Researcher: The target is the chemotaxis protein methyltransferase CheR from Burkholderiales, possibly just one domain of it.

Target sequence: MGVEGMQAQAAGDLVVLVVDDNVDAADSLRCLLELLGCTAVTAYDGPSAVQLAAQARVQLAIIDLDLPGFDGCEVLRRLKSDASLAPERAVCLTGQGRSADRQRCLNAGFDEFWSKPLKMTDLSRALVSSQEAMRARLGQRGAVVLDADATERAR

Starting binder: MSERLRKIKKVLRRLLKILERQRDKEESVDDYINQAFQYVYVLVKDPKFRKEFLDELKERFKGLGISEERIKFAEKMDEEEYRELIRNR

This is the structural model for those sequences.
């Protein structure tokens, strides 16, 4: 799990934490992210999300607001309370965009608030932003690392 | 072929399970249909395979009781949205 995320490979090195108690939703997003070249880890409740974040450096967290036990806002608070756990970017994903939920998510420090189901435009923007944040923190491998051999081609 | 395509089929099967559970909430059904179409457009670049996946999704939507007119409308909207996605970034 952490090995791929720790190799500092270009776009494939983004580690995305997905937290959703709906297993089909969590696993479908995990598979989508893997097919897009990310490393994705899934948790189906709050405590598991915190445990997974401790095992790998998470760049992007996509967290369902409504979780059993403590909710998605509490998950983010716990992640942010420890710099080694804090994701570089966090998105709240929920089945309903009630205004009170949006405010709670903003107060907890989420960068964005999305309604289910996930839109590809929102995901693309979040992945680009997380990639930029990762590069700034890790001292940049540059675009060449993303697939430098592809630009060289079978040369 | 097979491993990437197998993973894509797994993703779509899970999206169909979600849609099946959401169809009692009539107003959200279109959003989940759109999600499934967008996953195909993003994940399947080969036009022939893309058509095969889209056709399979449409048959599965019909099997869930979704009207052909609703399916065709959603497909058209998602194709347009995907083209805007790749054009804008």
């Amino acid at each position: 799990m952490g090995v791929e995320g720790m190799q500092a490979q270009a776009a494939g090195d983004l580690v995305v934490l997905v937290v959703d108690d709906n297993v089909d939703a969590a696993d479908s997003l995990r598979c989508l992210l893997e097919l897009l070249g990310c490393t994705a880890v899934t948790a189906y409740d709050g405590p598991s999300a915190v445990q997974l974040a401790a095992q790998a450096r998470v760049q992007l967290a996509i967290i369902d607001l409504d979780l059993p036990g403590f909710d998605g806002c509490e998950v983010l608070r716990r992640l942010k309370s420890d710099a080694s756990l804090a994701p570089e970017r966090a998105v709240c994903l929920t089945g309903q965009g009630r205004s009170a939920d949006r405010q709670r998510c903003l107060n907890a420090g989420f960068d964005e608030f999305w309604s289910k189901p996930l839109k590809m435009t929102d995901l693309s923007r979040a992945l680009v932003s997380s990639q930029e944040a990762m590069r700034a923190r890790l001292g940049q491998r540059g675009a060449v690392v993303l697939d430098a051999d592809a630009t060289e081609r079978a040369r | 072929m097979s491993e990437r395509l197998r993973k894509i089929k797994k993703v779509l099967r899970r999206l169909l399970k979600i849609l099946e559970r959401q169809r009692d909430k009539e107003e959200s059904v279109d959003d989940y249909i759109n999600q499934a179409f967008q996953y195909v457009y993003v994940l399947v670049k080969d036009p022939k395979f893309r058509k095969e996946f889209l056709d399979e999704l449409k048959e599965r939507f019909k099997g869930l009781g979704i009207s052909e007119e609703r399916i065709k409308f959603a497909e058209k909207m998602d194709e347009e949205e995907y083209r805007e996605l790749i054009r804008n970034r």

Modeller: Every structure and binding outcome here comes from computed predictions, not from measurement.

Researcher: Would L43A be expected to hurt how this binder sticks to the target?

Modeller: Yes, it's predicted to hurt badly. L43, on the binder's second helix, nestles against the target's L32, L35 and L36. With alanine there, no reliable bound arrangement emerges, probably because a methyl group cannot cover that hydrophobic patch. The starting design remains the incumbent, the best so far.

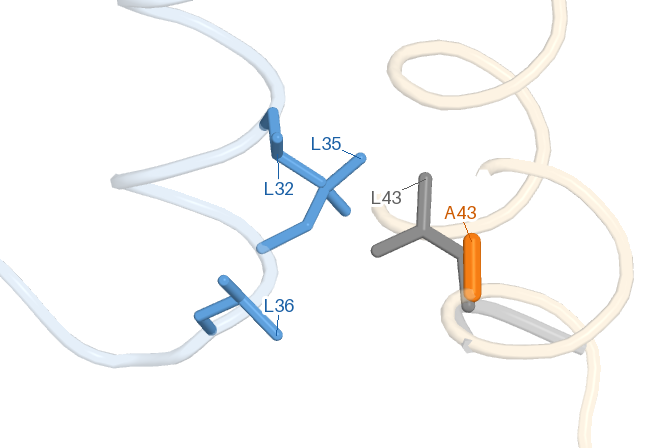
L43A laid onto the earlier pose, with the old side chain gray, the new one orange and target L32, L35 and L36 blue. Here and below, any dashes link polar atoms that lie close in one sampled model; the text follows the consensus of the predictions, so the two can differ.

Researcher: Does Q35E hurt predicted binding?

Modeller: Yes, it does. Binder Q35, also on the second helix, rests against the target's loop at P117, whereas glutamate only grazes P117 and L118. A charge may be poorly suited to lying against proline and backbone. Glutamine stays.

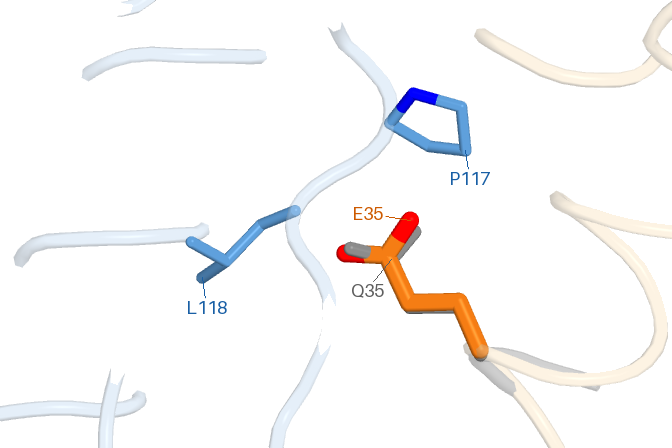
Q35E with target P117 and L118, the old binder laid onto the new pose.

Researcher: If the binder carried R14Y, would its predicted binding get stronger?

Modeller: Yes, it would. On the first helix, R14 forms salt bridges with target D24 and D27. Tyrosine gives these up and lies against target D24, A25 and S28. The pose shifts: binder K7 and K10 reach target C31, and K7 pairs with target E34, while binder I18 loses its contacts and R21 its salt bridge. A broad ring may suit this stretch of helix better than a flexible charge, though the shift could also contribute. This variant becomes the incumbent.

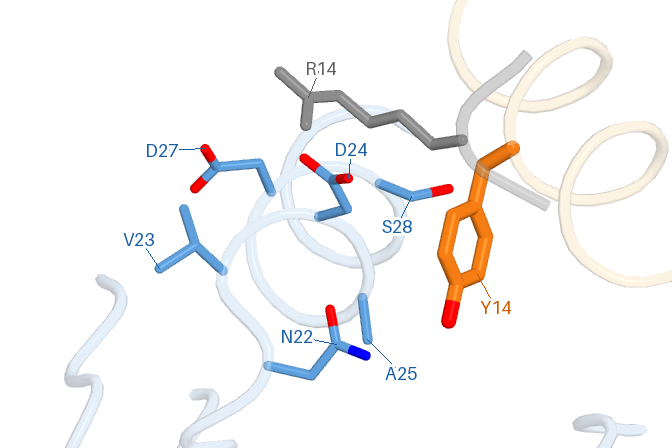
R14Y with target N22, V23, D24, A25, D27 and S28.

Researcher: Would L85W hurt how it sticks in the model?

Modeller: No, likely no real effect. L85, on the binder's fifth helix, touches target T121. Tryptophan instead meets target S124 and hydrogen-bonds to it, and binder Q35 gains contact with target L118. The new contacts may simply offset the old one, and leucine stays.

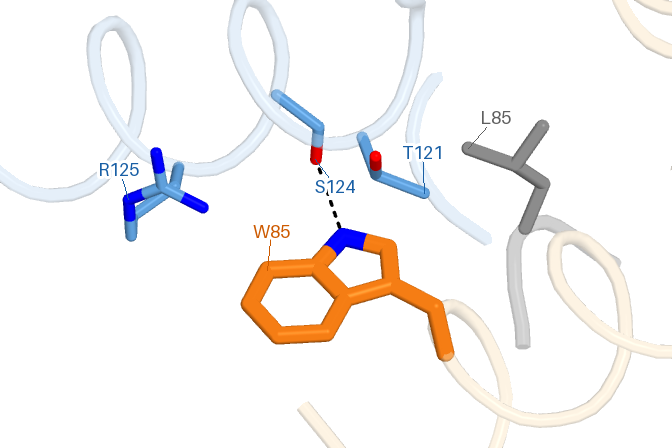
L85W with target T121, S124 and R125, the old binder laid onto the new pose.

Researcher: Does K17V hurt computed binding?

Modeller: No, it's essentially unchanged. Valine loses the salt bridge from the binder's first helix to target D24, finds no lasting partner, and the pose shifts. Such pairs often add little when water competes for both charges, which may apply here. The incumbent stands.

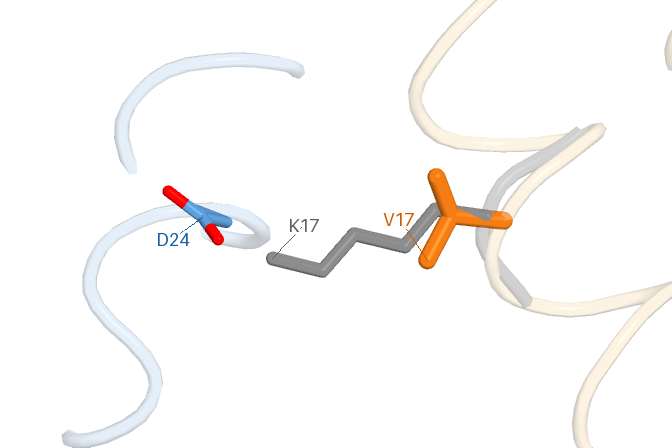
K17V with target D24.

Researcher: With Q38E, would predicted binding get stronger?

Modeller: No, it would stay about the same. Q38, on the binder's second helix, only brushes target M120 and T121. Glutamate settles against M120 and hydrogen-bonds to its backbone, but the cost of shedding water from a charge may cancel that gain. It isn't kept.

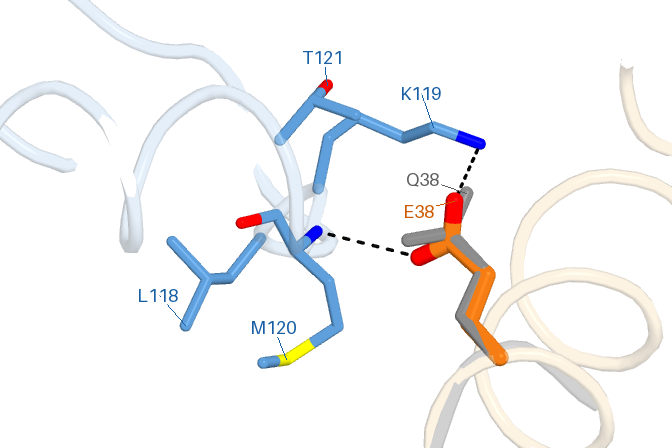
Q38E with target L118, K119, M120 and T121.

Researcher: Would I8F be expected to weaken its hold?

Modeller: No, probably little effect. I8, on the binder's first helix, leans on target L35. Phenylalanine keeps that contact and reaches target V3, while binder K7 touches target E34. There seems to be room for a ring but no reward for it, so isoleucine stays.

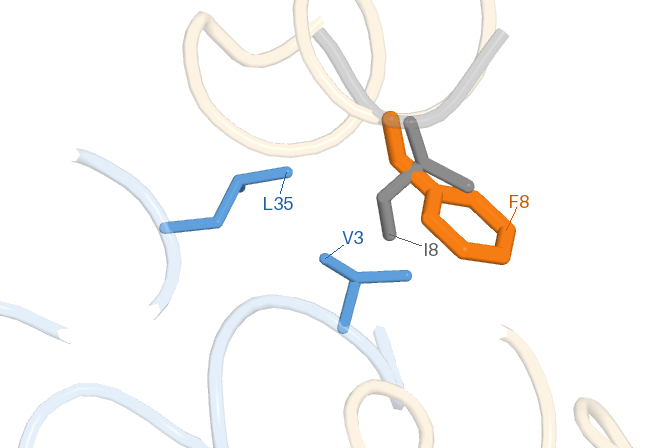
I8F with target V3 and L35.

Researcher: Does D46S hurt predicted binding?

Modeller: No, it hardly changes. D46 sits in a binder loop and just skims target M6, and serine makes no persistent contact. There is apparently little to lose here, and the incumbent is unchanged.

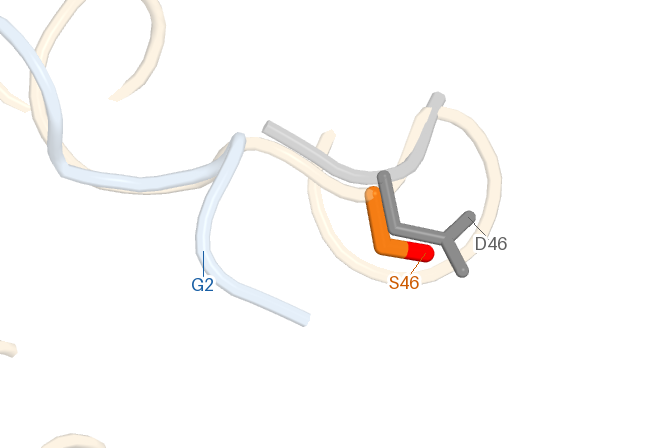
D46S with target G2.

Researcher: If the binder carried Q35N, would modelled binding strengthen?

Modeller: No, it would be much the same. In the incumbent, binder Q35 hydrogen-bonds to the backbone of target L118. Asparagine bonds to the backbone of both L118 and M120, the pose shifts, and binder Y39 also bonds to the L118 backbone. Either amide can donate a hydrogen bond, which glutamate normally cannot, and that may be why only glutamate fares worse. Glutamine stays.

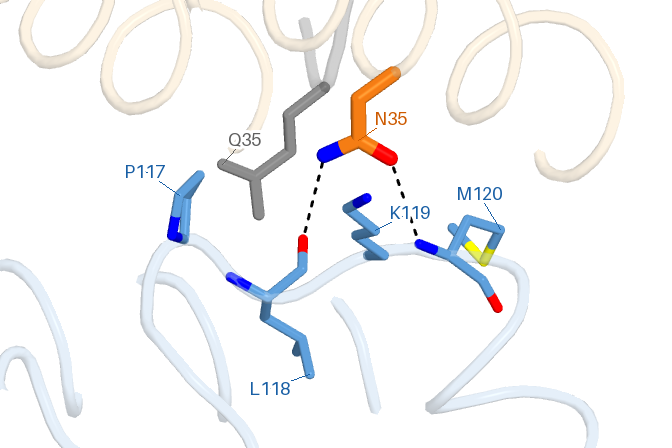
Q35N with target P117, L118, K119 and M120.

Researcher: Would V11L hurt how it's predicted to stick?

Modeller: No, it should help, actually. V11, on the binder's first helix, touches target C31 and L32. Leucine keeps both and extends to S28 and L35, so the longer nonpolar side chain probably fills the space more fully. The pose shifts too: binder Y14 trades target A25 for D27, binder K17 and I18 settle against target D24, and binder K10 leaves target C31. The incumbent now carries R14Y+V11L.

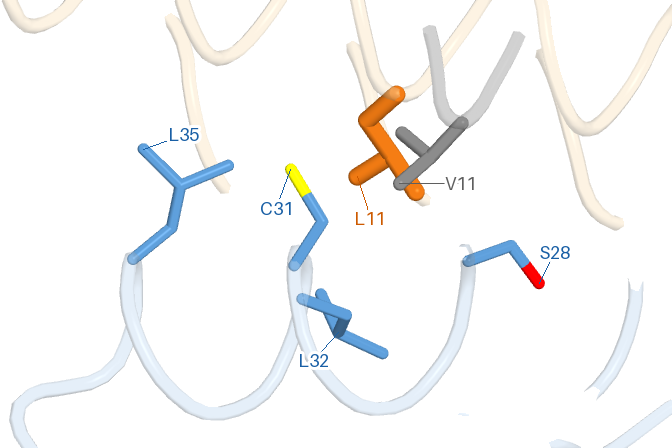
V11L with target S28, C31, L32 and L35.

Researcher: Does K7Y hurt computed binding?

Modeller: No, it's essentially unchanged. K7, on the binder's first helix, lies against target L35. Tyrosine covers target C31, E34 and L35 and hydrogen-bonds to E34. The contacts don't explain why that brings no gain. Lysine stays.

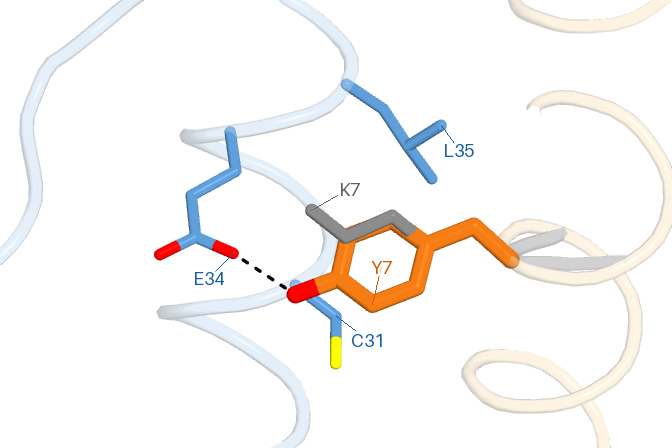
K7Y with target C31, E34 and L35, the old binder laid onto the new pose.

Researcher: With R89Q, would predicted binding get stronger?

Modeller: No, it would stay about level. Neither arginine nor glutamine at the binder's C-terminus keeps a hold on the target. Binder L85 loses touch with target T121, which suggests that contact is dispensable. The mutation isn't carried forward.

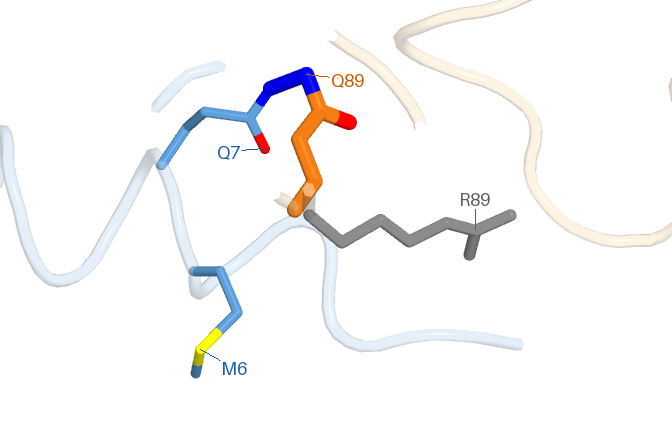
R89Q with target M6 and Q7.

Researcher: Would R21E hurt how it sticks in the model?

Modeller: No, likely no real effect. R21, on the binder's first helix, only grazes target N22 and D24, and glutamate stays clear. Binder Y14 moves from target D27 to A25, and binder K17 and I18 no longer rest on target D24. Even a charge reversal is tolerated, so this end of the interface seems loosely held. The incumbent stands.

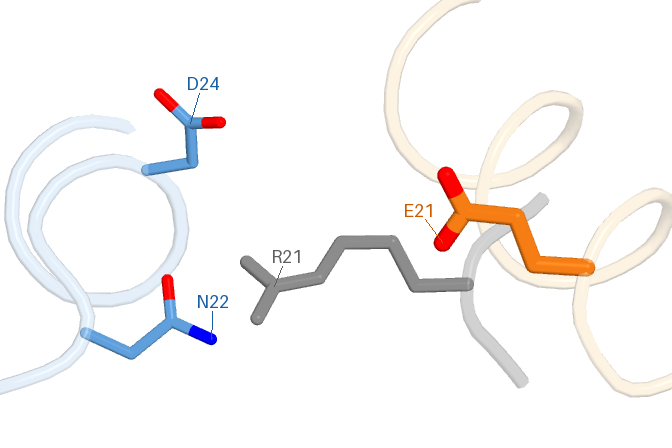
R21E with target N22 and D24.

Researcher: Does I8V hurt predicted binding?

Modeller: No, it barely moves. The smaller valine still reaches target L35. Together with I8F, this suggests that binder position 8 accepts nonpolar side chains of quite different sizes. Isoleucine stays.

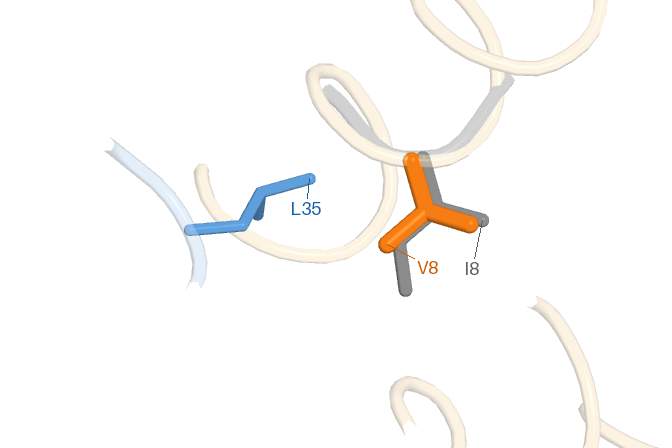
I8V with target L35.

Researcher: If the binder carried Y39E, would modelled binding get stronger?

Modeller: No, it would weaken sharply instead. Y39, on the binder's second helix, lies against target L32 and M120. With glutamate, the prediction cannot settle on a convincing complex. The mutation removes a ring and puts a charge beside hydrophobic side chains, and either could be responsible. Tyrosine stays.

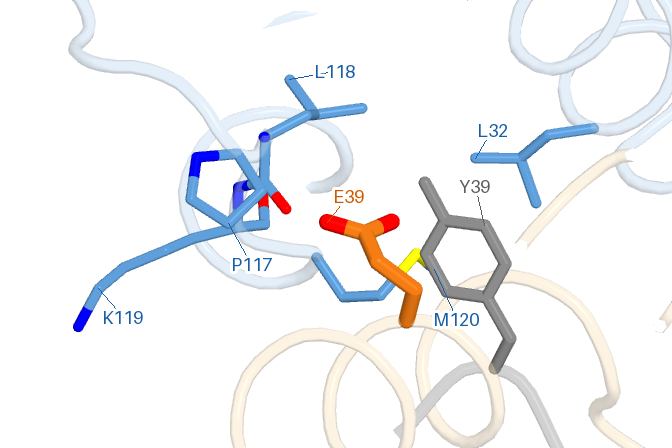
Y39E laid onto the earlier pose, with target L32, P117, L118, K119 and M120.

Researcher: Would D31K be expected to hurt its hold?

Modeller: No, it should make little difference. Aspartate and lysine both touch target P117 from the binder's second helix, so the sign of the charge seems unimportant there. The incumbent is unchanged.

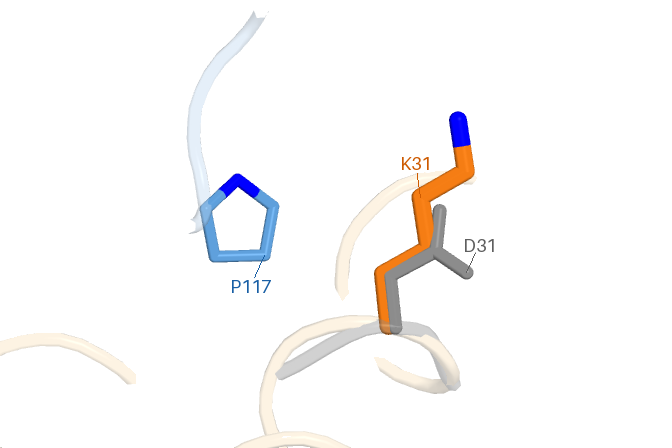
D31K with target P117, the old binder laid onto the new pose.

Researcher: Does Y32D hurt predicted binding?

Modeller: Yes, it hurts. Y32, next along the same binder helix, rests against target P117, which aspartate scarcely reaches. Aromatic rings pair well with proline, and a short, charged side chain probably cannot replace that surface. Tyrosine stays.

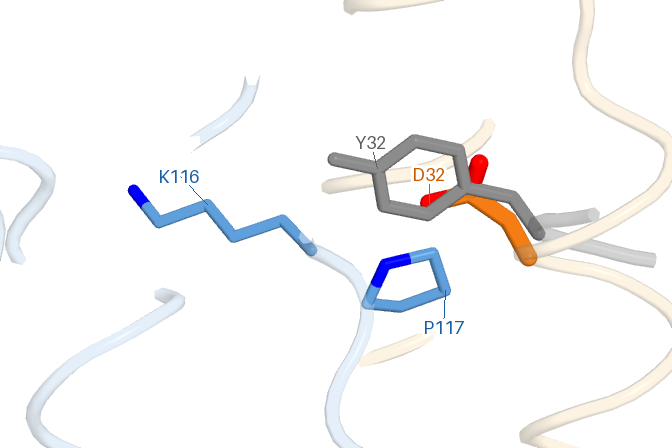
Y32D with target K116 and P117.

Researcher: Which design comes out best overall?

Modeller: The one with R14Y+V11L, which is predicted to bind far better than the start and has a confidently modelled interface.

Final binder: MSERLRKIKKLLRYLLKILERQRDKEESVDDYINQAFQYVYVLVKDPKFRKEFLDELKERFKGLGISEERIKFAEKMDEEEYRELIRNR

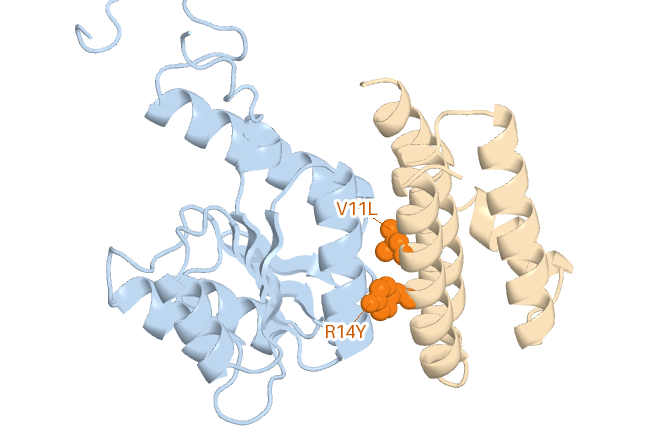
The whole final complex, with the target pale blue, the binder pale orange and the side chains that differ from the start as orange spheres.

Researcher: What does this target want from a binder?

Modeller: The predictions favor good coverage of the hydrophobic surface around target L32, L35 and M120. The binder's second helix supplies a bulky nonpolar side chain at L43 and an aromatic one at Y39, the positions where mutation costs most. On the first helix, leucine is favored over valine at 11, facing target S28, C31, L32 and L35. Tyrosine is favored over arginine at 14, even beside the target's acidic D24 and D27.

Against the target's loop at P117 and L118, they favor a ring at binder position 32 and a neutral amide at 35. Binder positions 7, 8, 17, 21, 31, 38, 46, 85 and 89 tolerate the mutations tried, and extra hydrogen bonds do not in themselves raise predicted binding. The changes to avoid are shrinking binder L43 to alanine and placing acidic side chains at binder positions 32, 35 or 39.